The target was Spermatogenesis-associated protein 20-like TRX domain-containing protein, from Campylobacterota.

Target sequence: MKFILMLFLLSEMIFGAELKWPCDYSKALLTAKKEHKLVYVLIVSDTCRWCEKFENTTLQNKKIKERVNQEFVTVLLSRDRHFIPKGFKVSPVPRHYFVDAEGNILYSSLGYRDEELFDSFMDNAQENYIKLKDQNDETSTNK

Starting antibody Fv, numbered sequentially along each chain: VH: QITLKESGPTLVKPTQTLTLTCTVSGFSVKYYGVHWIRQPPGKALEWLGVIKQTGPPEYNAAFMSRLTITKDNSKNQVVLTMNNMDPVDTATYYCAREMSVYPVLDYWGQGTLVTVSS VL: DIQMTQSPSSLSASVGDRVTITCKASQDVNLPVAWYQQKPGKAPKLLIYDTDDRYTGVPDRFSGSGYGTDFTFTISSLQPEDIATYFCQQQFGLPFTFGQGTKLEIK

Here is the predicted structure of the unmutated complex.
């Protein structure tokens, strides 16, 4: 019992814990529409050192984890295992895509980011979403 | 057609305050971030700061004690103010637009050379 | 701050030649890089962003690549109108920093 538990803990420490986010982008868009949220898509590969670092450090920060899950429907796609929607780059990785519930890209970037920089990506996505809403409202009032 | 144009004095005396205005056309500063960058003669470009759609401006720490960036959405203008000018601040000053969906500078002004001398 | 060291500082090549310019980042953080073209007395023009994406209207002879700290800008077949200074920019974080430039001339 003790040795089995110790082996499981060492396995998790040695290999890290993979994020357990959904991998169904189409369902994420439907959920985002229903819940009035945006979507964050993280694109990785199965052998990506910088992806592993991002998943195990930045995305484990308590404030970052709370914000990303509160403001976005989250999706993790491996280019090695999952279907990657049209319009998303798959190399190099990790790739960050922020989209609205209609699938329009609001902001995107490449590479590992610490908590402060990733927080700023979420800010940029929200600012661009507000910009699109303001432009659409102006157009609608002319109709 | 998207354009940016820097305007202001081309000669400033040491210790004086520089004020430059970036006037843009073809887009609104209400919806796009605008950056200020300078290039001293024969040297690399130096990023000075940015004012985004909303929120406070962000400054390069090397200059932040002397820099103020403001904007006027109704005039479609961004203003750089730099205090206590010194001859080492002689440079061509540029404003540039941040691309909407990726943090890169897709349109730049032609630049204005500012000379700081007695 | 992340420093970008660009090489060579100047380059002479013939029309039709393959030209390669490099930038090296001072930190290995897998950052994106942009490349700009600047002709004398003119505004910089964006050519490449996100390391390897061509900006709208940029001819396909211009390309970028790189990973880690080493980034490359390539002109596959040099044209007379490509005489300019080229410089890279890291966009990992603020302050944004630039390579010192490569002056490209035609032989």
């Amino acid at each position: 019992m003790k040795f089995i538990l110790m082996l499981f803990l060492l396995s998790e420490m040695i290999f890290g814990a993979e994020l357990k986010w959904p991998c169904d982008y189409s369902k994420a868009l439907l959920t985002a529409k229903k819940e009035h949220k945006l979507v964050y898509v993280l694109i990785v590969s199965d052998t990506c050192r910088w992806c592993e670092k991002f998943e195990n450090t930045t995305l484990q920060n308590k404030k970052i984890k709370e914000r990303v899950n509160q403001e976005f429907v989250t999706v993790l796609l491996s280019r090695d295992r999952h279907f990657i929607p049209k319009g998303f780059k798959v190399s190099p990785v990790p790739r960050h895509y922020f989209v609205d519930a209609e699938g329009n890209i609001l902001y995107s970037s490449l590479g590992y980011r610490d908590e402060e920089l990733f927080d700023s990506f979420m800010d940029n996505a929200q600012e661009n979403y507000i910009k699109l809403k303001d432009q659409n409202d102006e157009t609608s009032t002319n109709k | 057609q998207i354009t940016l144009k820097e305007s202001g004095p081309t000669l400033v005396k040491p210790t004086q305050t520089l004020t430059l205005t970036c006037t843009v056309s073809g887009f609104s500063v209400k919806y796009y971030g605008v950056h200020w960058i300078r290039q001293p003669p024969g040297k690399a470009l130096e990023w000075l700061g940015v004012i985004k759609q909303t929120g406070p401006p962000e400054y390069n720490a090397a200059f932040m004690s002397r820099l103020t960036i403001t904007k006027d959405n109704s005039k479609n203008q961004v203003v750089l103010t730099m205090n206590n000018m010194d001859p080492v601040d002689t440079a061509t000053y540029y404003c540039a637009r941040e691309m909407s969906v990726y943090p890169v500078l897709d349109y730049w002004g032609q630049g204005t050379l500012v000379t700081v001398s007695s | 701050d992340i420093q970008m060291t660009q090489s060579p500082s100047s380059l002479s090549a013939s029309v039709g030649d393959r030209v390669t310019i490099t930038c090296k980042a001072s930190q290995d953080v897998n950052l994106p890089v942009a490349w700009y073209q600047q002709k004398p007395g003119k505004a910089p023009k964006l050519l490449i962003y996100d390391t390897d994406d061509r900006y709208t209207g940029v001819p396909d002879r211009f390309s970028g690549s790189g990973y880690g700290t080493d980034f490359t800008f390539t002109i596959s077949s040099l044209q007379p109108e490509d005489i300019a200074t080229y410089f890279c920019q890291q966009q990992f974080g603020l302050p944004f920093t630039f390579g010192q430039g490569t002056k490209l001339e035609i032989k």

All structures and outcomes described here came from model predictions, and none from experiment.

The first trial, heavy-chain p.Thr54Leu in CDR-H2, left predicted binding about the same. Threonine had hydrogen-bonded to target Glu127, which leucine only grazed. New contacts elsewhere, including light-chain Phe96 against target Leu117, may have offset that loss. The starting design remained the parent sequence.

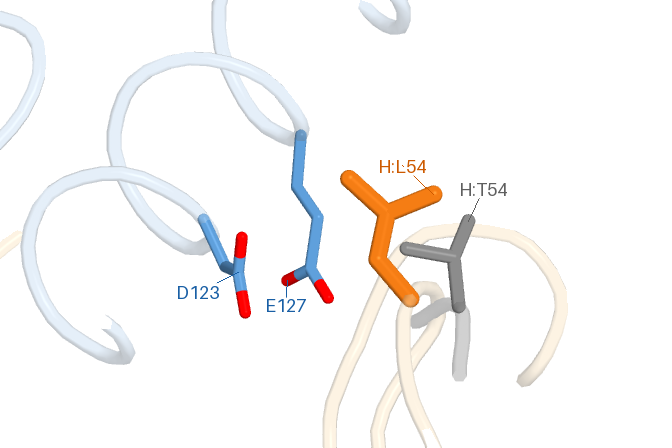
Heavy-chain p.Thr54Leu near target Asp123 and Glu127, with the old binder laid onto the new pose, the old side chain gray, the new one orange and target residues blue. Here and below, any dashes link polar atoms that lie close in one sampled model; some don't hold up in repeat predictions, and the text doesn't count them.

Heavy-chain p.Lys52Asn, also in CDR-H2, was predicted to weaken binding. Lysine had made only marginal contact with target Asn124, yet the asparagine variant could not be placed reliably on the target. So faint a contact did not explain the decline, and the mutation was dropped.

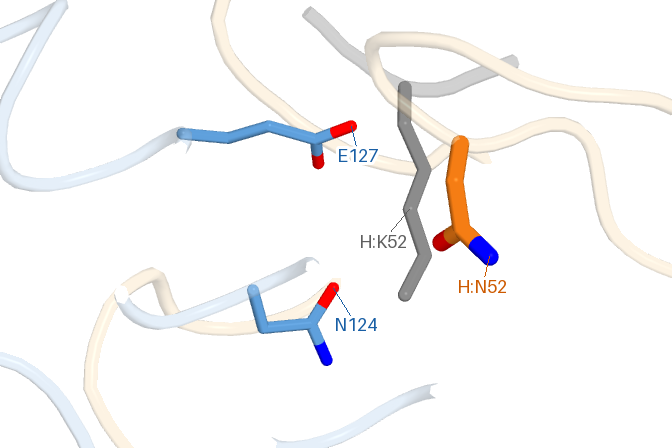
Heavy-chain p.Lys52Asn beside target Asn124 and Glu127.

In CDR-L3, light-chain p.Phe92Val was far inferior by the score. The phenyl ring had rested against target Arg113, whereas valine gave no dependable model of the complex. A short, branched side chain probably could not cover the same surface. The parent sequence stood.

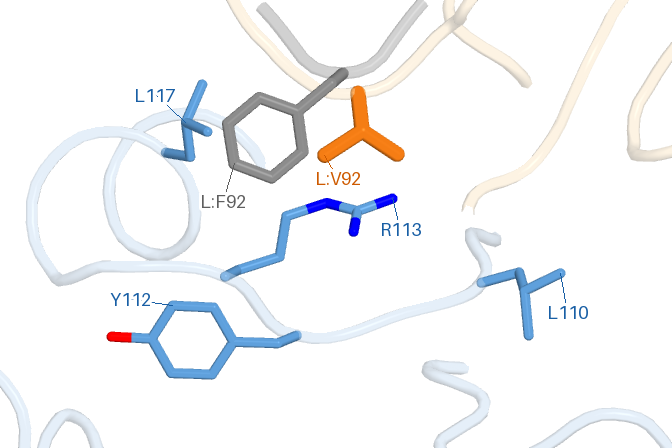
Light-chain p.Phe92Val with target Leu110, Tyr112, Arg113 and Leu117.

At the same position, light-chain p.Phe92Tyr was predicted to boost binding. Tyrosine kept the packing against target Arg113 and extended it to Tyr112 and Leu117. It also hydrogen-bonded to the backbone of target Tyr112 and, through its own backbone, to Arg113, while heavy-chain Tyr32 gained a hydrogen bond to target Lys131. Keeping the ring while adding a hydroxyl appeared to suit this mix of nonpolar surface and polar groups. This variant became the parent sequence.

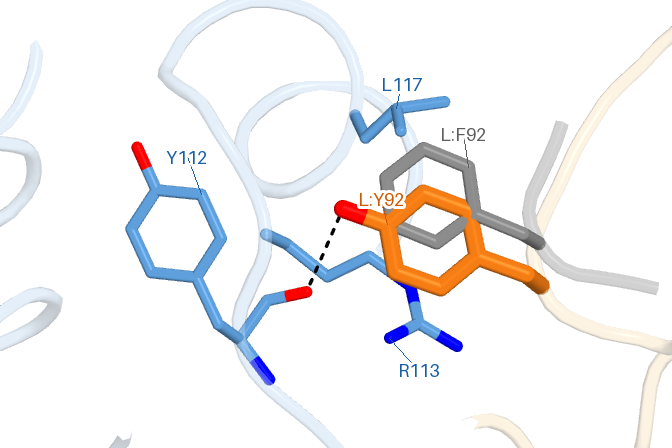
Light-chain p.Phe92Tyr with target Tyr112, Arg113 and Leu117.

The next trial, heavy-chain p.Pro103Arg in CDR-H3, was inferior by the score. Both residues lay against target Tyr107, but other contacts changed. Heavy-chain Lys30 gained a salt bridge to target Glu138, while light-chain Asp50 lost its bonds to target Lys89 and heavy-chain Tyr32 lost its bond to target Lys131. Proline restricts the backbone and may have held the loop in a shape that served both chains. It was retained.

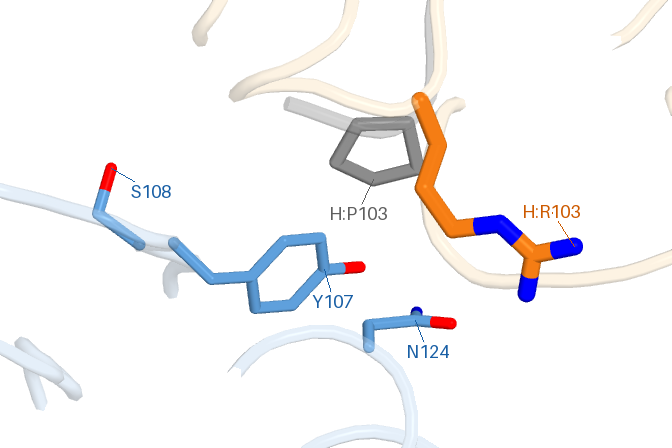
Heavy-chain p.Pro103Arg near target Tyr107, Ser108 and Asn124.

Light-chain p.Tyr92Trp was predicted to diminish binding sharply. Tyrosine had engaged target Tyr112, Arg113 and Leu117, but with tryptophan the binding geometry was uncertain. Aromatic character alone was apparently insufficient: the indole may have been too bulky, and it lacked the hydroxyl. Tyrosine stayed in the parent sequence.

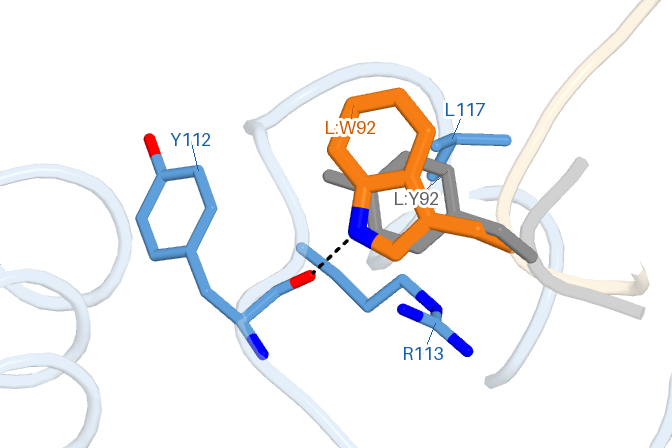
Light-chain p.Tyr92Trp beside target Tyr112, Arg113 and Leu117.

With light-chain p.Asn30Phe in CDR-L1, the design was far inferior by the score. Asparagine had leaned on target Trp50 and hydrogen-bonded to the backbone of target Val93. The phenylalanine variant yielded no trustworthy placement and was set aside. Although a neighboring tryptophan can favor an aromatic partner, a large ring perhaps had too little room so close to the target backbone.

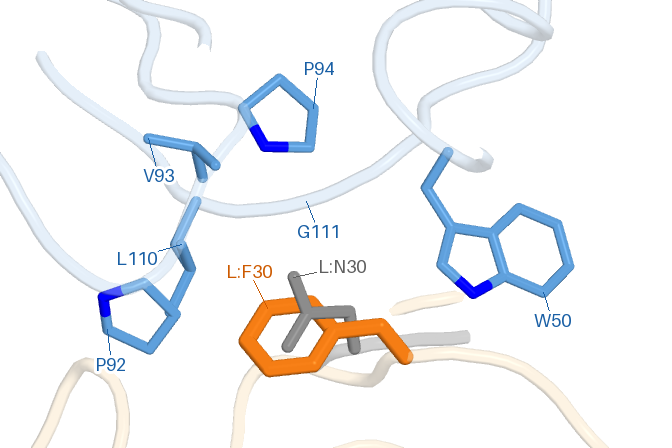
Light-chain p.Asn30Phe among target Trp50, Pro92, Val93, Pro94, Leu110 and Gly111.

Light-chain p.Asp50His, in CDR-L2, weakened predicted binding. Aspartate had formed salt bridges with target Lys89 and Arg95, whereas histidine settled against target Ser109 and Leu110. The antibody shifted, moving the hydrogen bond of light-chain Asn30 from the backbone of target Val93 to that of Tyr112. A mostly neutral ring was probably a poorer match for this basic patch than a carboxylate, and the parent sequence kept aspartate.

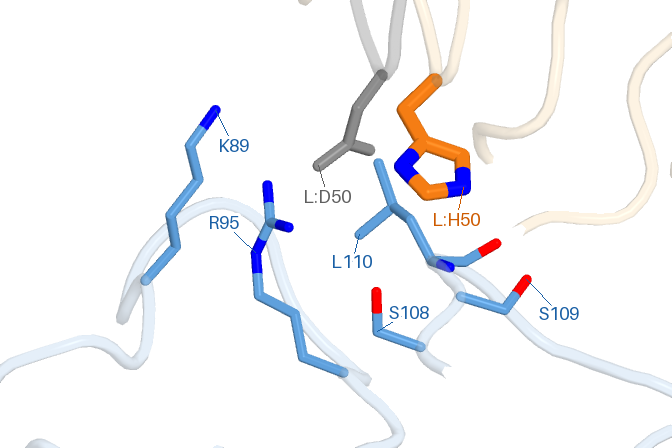
Light-chain p.Asp50His with target Lys89, Arg95, Ser108, Ser109 and Leu110.

Heavy-chain p.Tyr31Glu in CDR-H1 and heavy-chain p.Val101Leu in CDR-H3, made together, were predicted to weaken binding greatly. The tyrosine had packed against target Lys131 and Asp134. The valine had touched target Leu106 and shared a backbone-to-backbone hydrogen bond with Ser108 in the same strand. The double mutant could not be positioned with confidence. Lost ring packing, repulsion from target Asp134 or crowding along the strand were all plausible causes, but neither mutation was tested alone. Both were discarded.

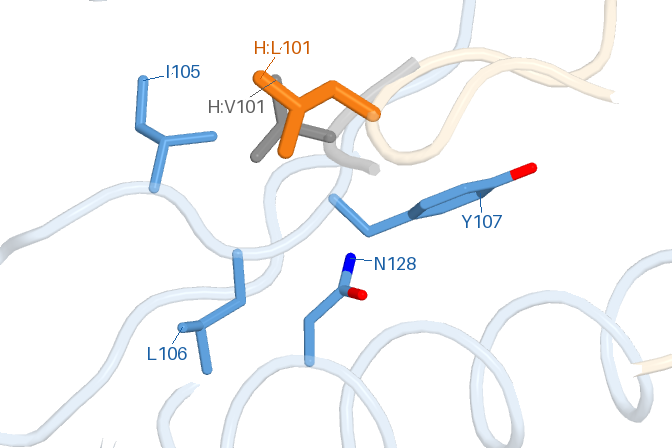
Heavy-chain p.Val101Leu near target Ile105, Leu106, Tyr107 and Asn128.

By the score, light-chain p.Tyr92Arg was inferior to the parent sequence. Arginine preserved the packing against target Arg113 and Leu117 and the backbone hydrogen bond to Arg113. However, it gave up the contacts with target Tyr112 and brought a positive charge close to that of Arg113. Its long side chain seemed to replace only part of the ring's surface, at a likely electrostatic cost. It was not kept.

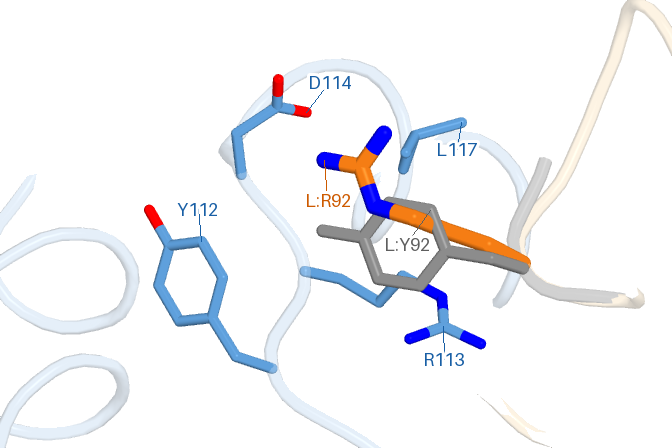
Light-chain p.Tyr92Arg with target Tyr112, Arg113, Asp114 and Leu117.

In CDR-H3, heavy-chain p.Ser100Gly was predicted to diminish binding. Serine had hydrogen-bonded to target Lys131, while glycine bonded through its backbone to target Asn128. The heavy chain gained contacts elsewhere, but the light chain lost contacts with target Lys89, Val93 and Leu110. Added loop flexibility may have altered how the antibody sat. Serine was retained.

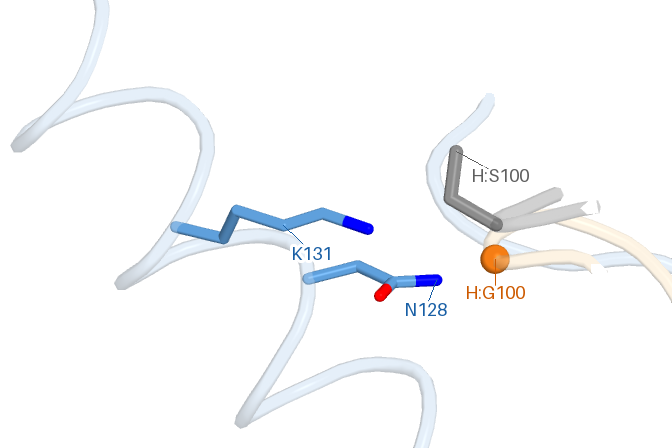
Heavy-chain p.Ser100Gly beside target Asn128 and Lys131.

The trial combining heavy-chain p.Glu58Lys in CDR-H2 with light-chain p.Leu31Phe in CDR-L1 was predicted to strengthen binding. Glutamate had made no consistent target contact, whereas lysine formed a salt bridge with target Glu116. Leucine had only brushed target Leu110, whereas phenylalanine packed against both Pro92 and Leu110 of the target. Heavy-chain Pro103 also reached target Ser109 and Phe121, although the hydrogen bonds from heavy-chain Ser100 to target Lys131 and from light-chain Asn30 to target Val93 disappeared. Complementary charge and fuller nonpolar packing could each have helped, and their effects were not separated. Both mutations entered the parent sequence.

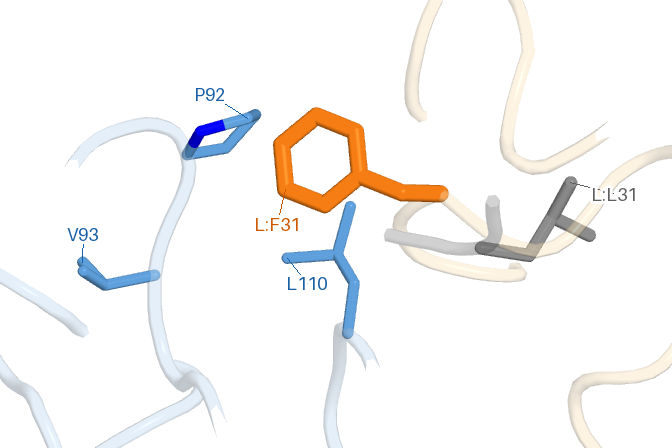
Light-chain p.Leu31Phe with target Pro92, Val93 and Leu110.

Light-chain p.Pro32Ala, in CDR-L1, came out far inferior by the score. Proline had sat against target Arg113, and no reliable arrangement emerged with alanine. The ring may have supplied both a contact surface and a constraint on the neighboring loop residues. The parent sequence was unchanged.

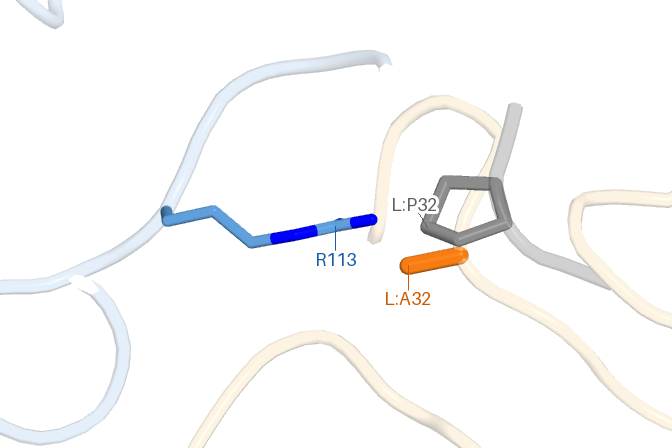
Light-chain p.Pro32Ala beside target Arg113.

Heavy-chain p.Thr54Leu, repeated in the updated parent sequence, was about level by the score. This time both threonine and leucine packed against target Glu127, suggesting that the position accepted either a small polar side chain or a larger nonpolar one. Threonine stayed.

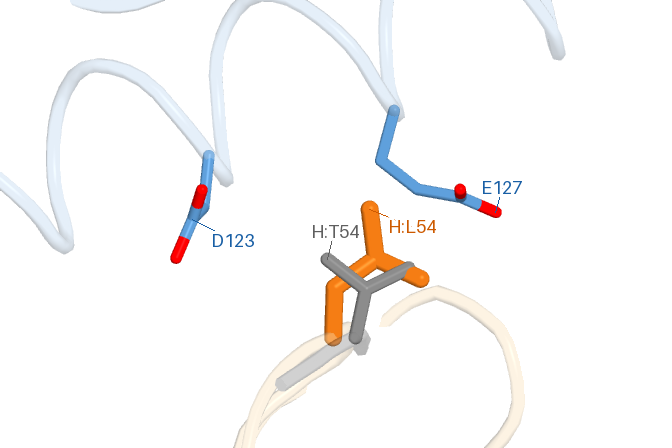
Heavy-chain p.Thr54Leu with target Asp123 and Glu127.

Heavy-chain p.Lys52Ser was superior by the score and was carried forward. Lysine had only skimmed target Ser120 and Asn124, and serine made no persistent target contact, so direct interactions did not account for the gain. A very small residue may have given its neighbors room. Shortening the side chain or removing its charge seemed insufficient in itself, since asparagine had been inferior here, albeit in an earlier parent sequence.

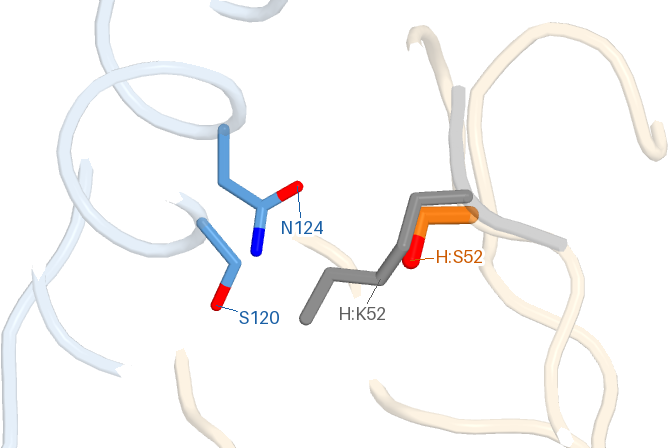
Heavy-chain p.Lys52Ser near target Ser120 and Asn124.

The best design overall carried heavy-chain p.Lys52Ser and p.Glu58Lys with light-chain p.Leu31Phe and p.Phe92Tyr. It was far superior to the starting design by the score, and its interface was modelled with moderate confidence.

Final sequence: VH: QITLKESGPTLVKPTQTLTLTCTVSGFSVKYYGVHWIRQPPGKALEWLGVISQTGPPKYNAAFMSRLTITKDNSKNQVVLTMNNMDPVDTATYYCAREMSVYPVLDYWGQGTLVTVSS VL: DIQMTQSPSSLSASVGDRVTITCKASQDVNFPVAWYQQKPGKAPKLLIYDTDDRYTGVPDRFSGSGYGTDFTFTISSLQPEDIATYFCQQQYGLPFTFGQGTKLEIK

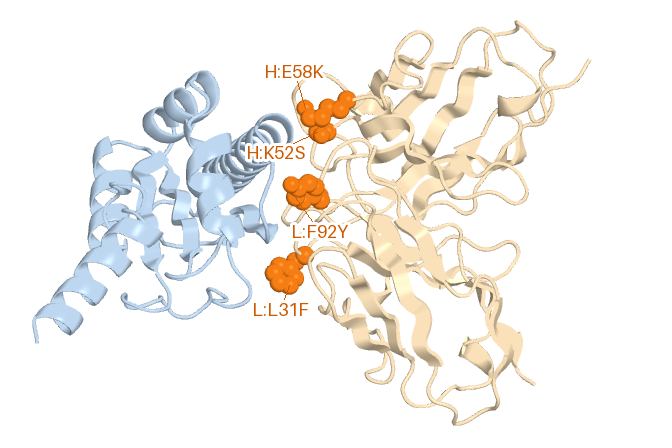
The whole final complex, with the target pale blue, the binder pale orange and side chains that differ from the start as orange spheres.

The predictions favored a close fit of light-chain rings around the target segment from Leu110 to Arg113. Light-chain position 92 did best with tyrosine, which in the final model lay against target Trp50 and Tyr112 and hydrogen-bonded to Lys53. Light-chain Pro32 was preferred against target Arg113, as was the compact, polar light-chain Asn30 beside target Trp50. Light-chain Phe31 over target Pro92 and Leu110 and heavy-chain Lys58 beside target Glu116 were favored as a pair. Acidic light-chain residues suited the target's basic ones: Asp28 and Asp53, neither of them varied, formed salt bridges with target Arg49 and Lys89, respectively. Light-chain Asp50 was preferred to histidine, although its salt bridges were absent from the final model.

In the heavy chain, the predictions favored leaving CDR-H3 intact along the target strand, with Ser100 retained, Val101 bonded backbone to backbone with target Ser108, and Pro103 against target Tyr107, Ser109 and Phe121. Facing the target helix, heavy-chain position 52 did best with serine, the untested Gln53 hydrogen-bonded to target Asn124 and Asn128, and position 54 accepted threonine or leucine. The predictions disfavored the replacements tried for both prolines, glycine at heavy-chain position 100, asparagine at heavy-chain position 52, and heavy-chain Glu31 combined with Leu101. In the light chain, they argued against phenylalanine at position 30 and against a short, oversized or positively charged side chain at position 92.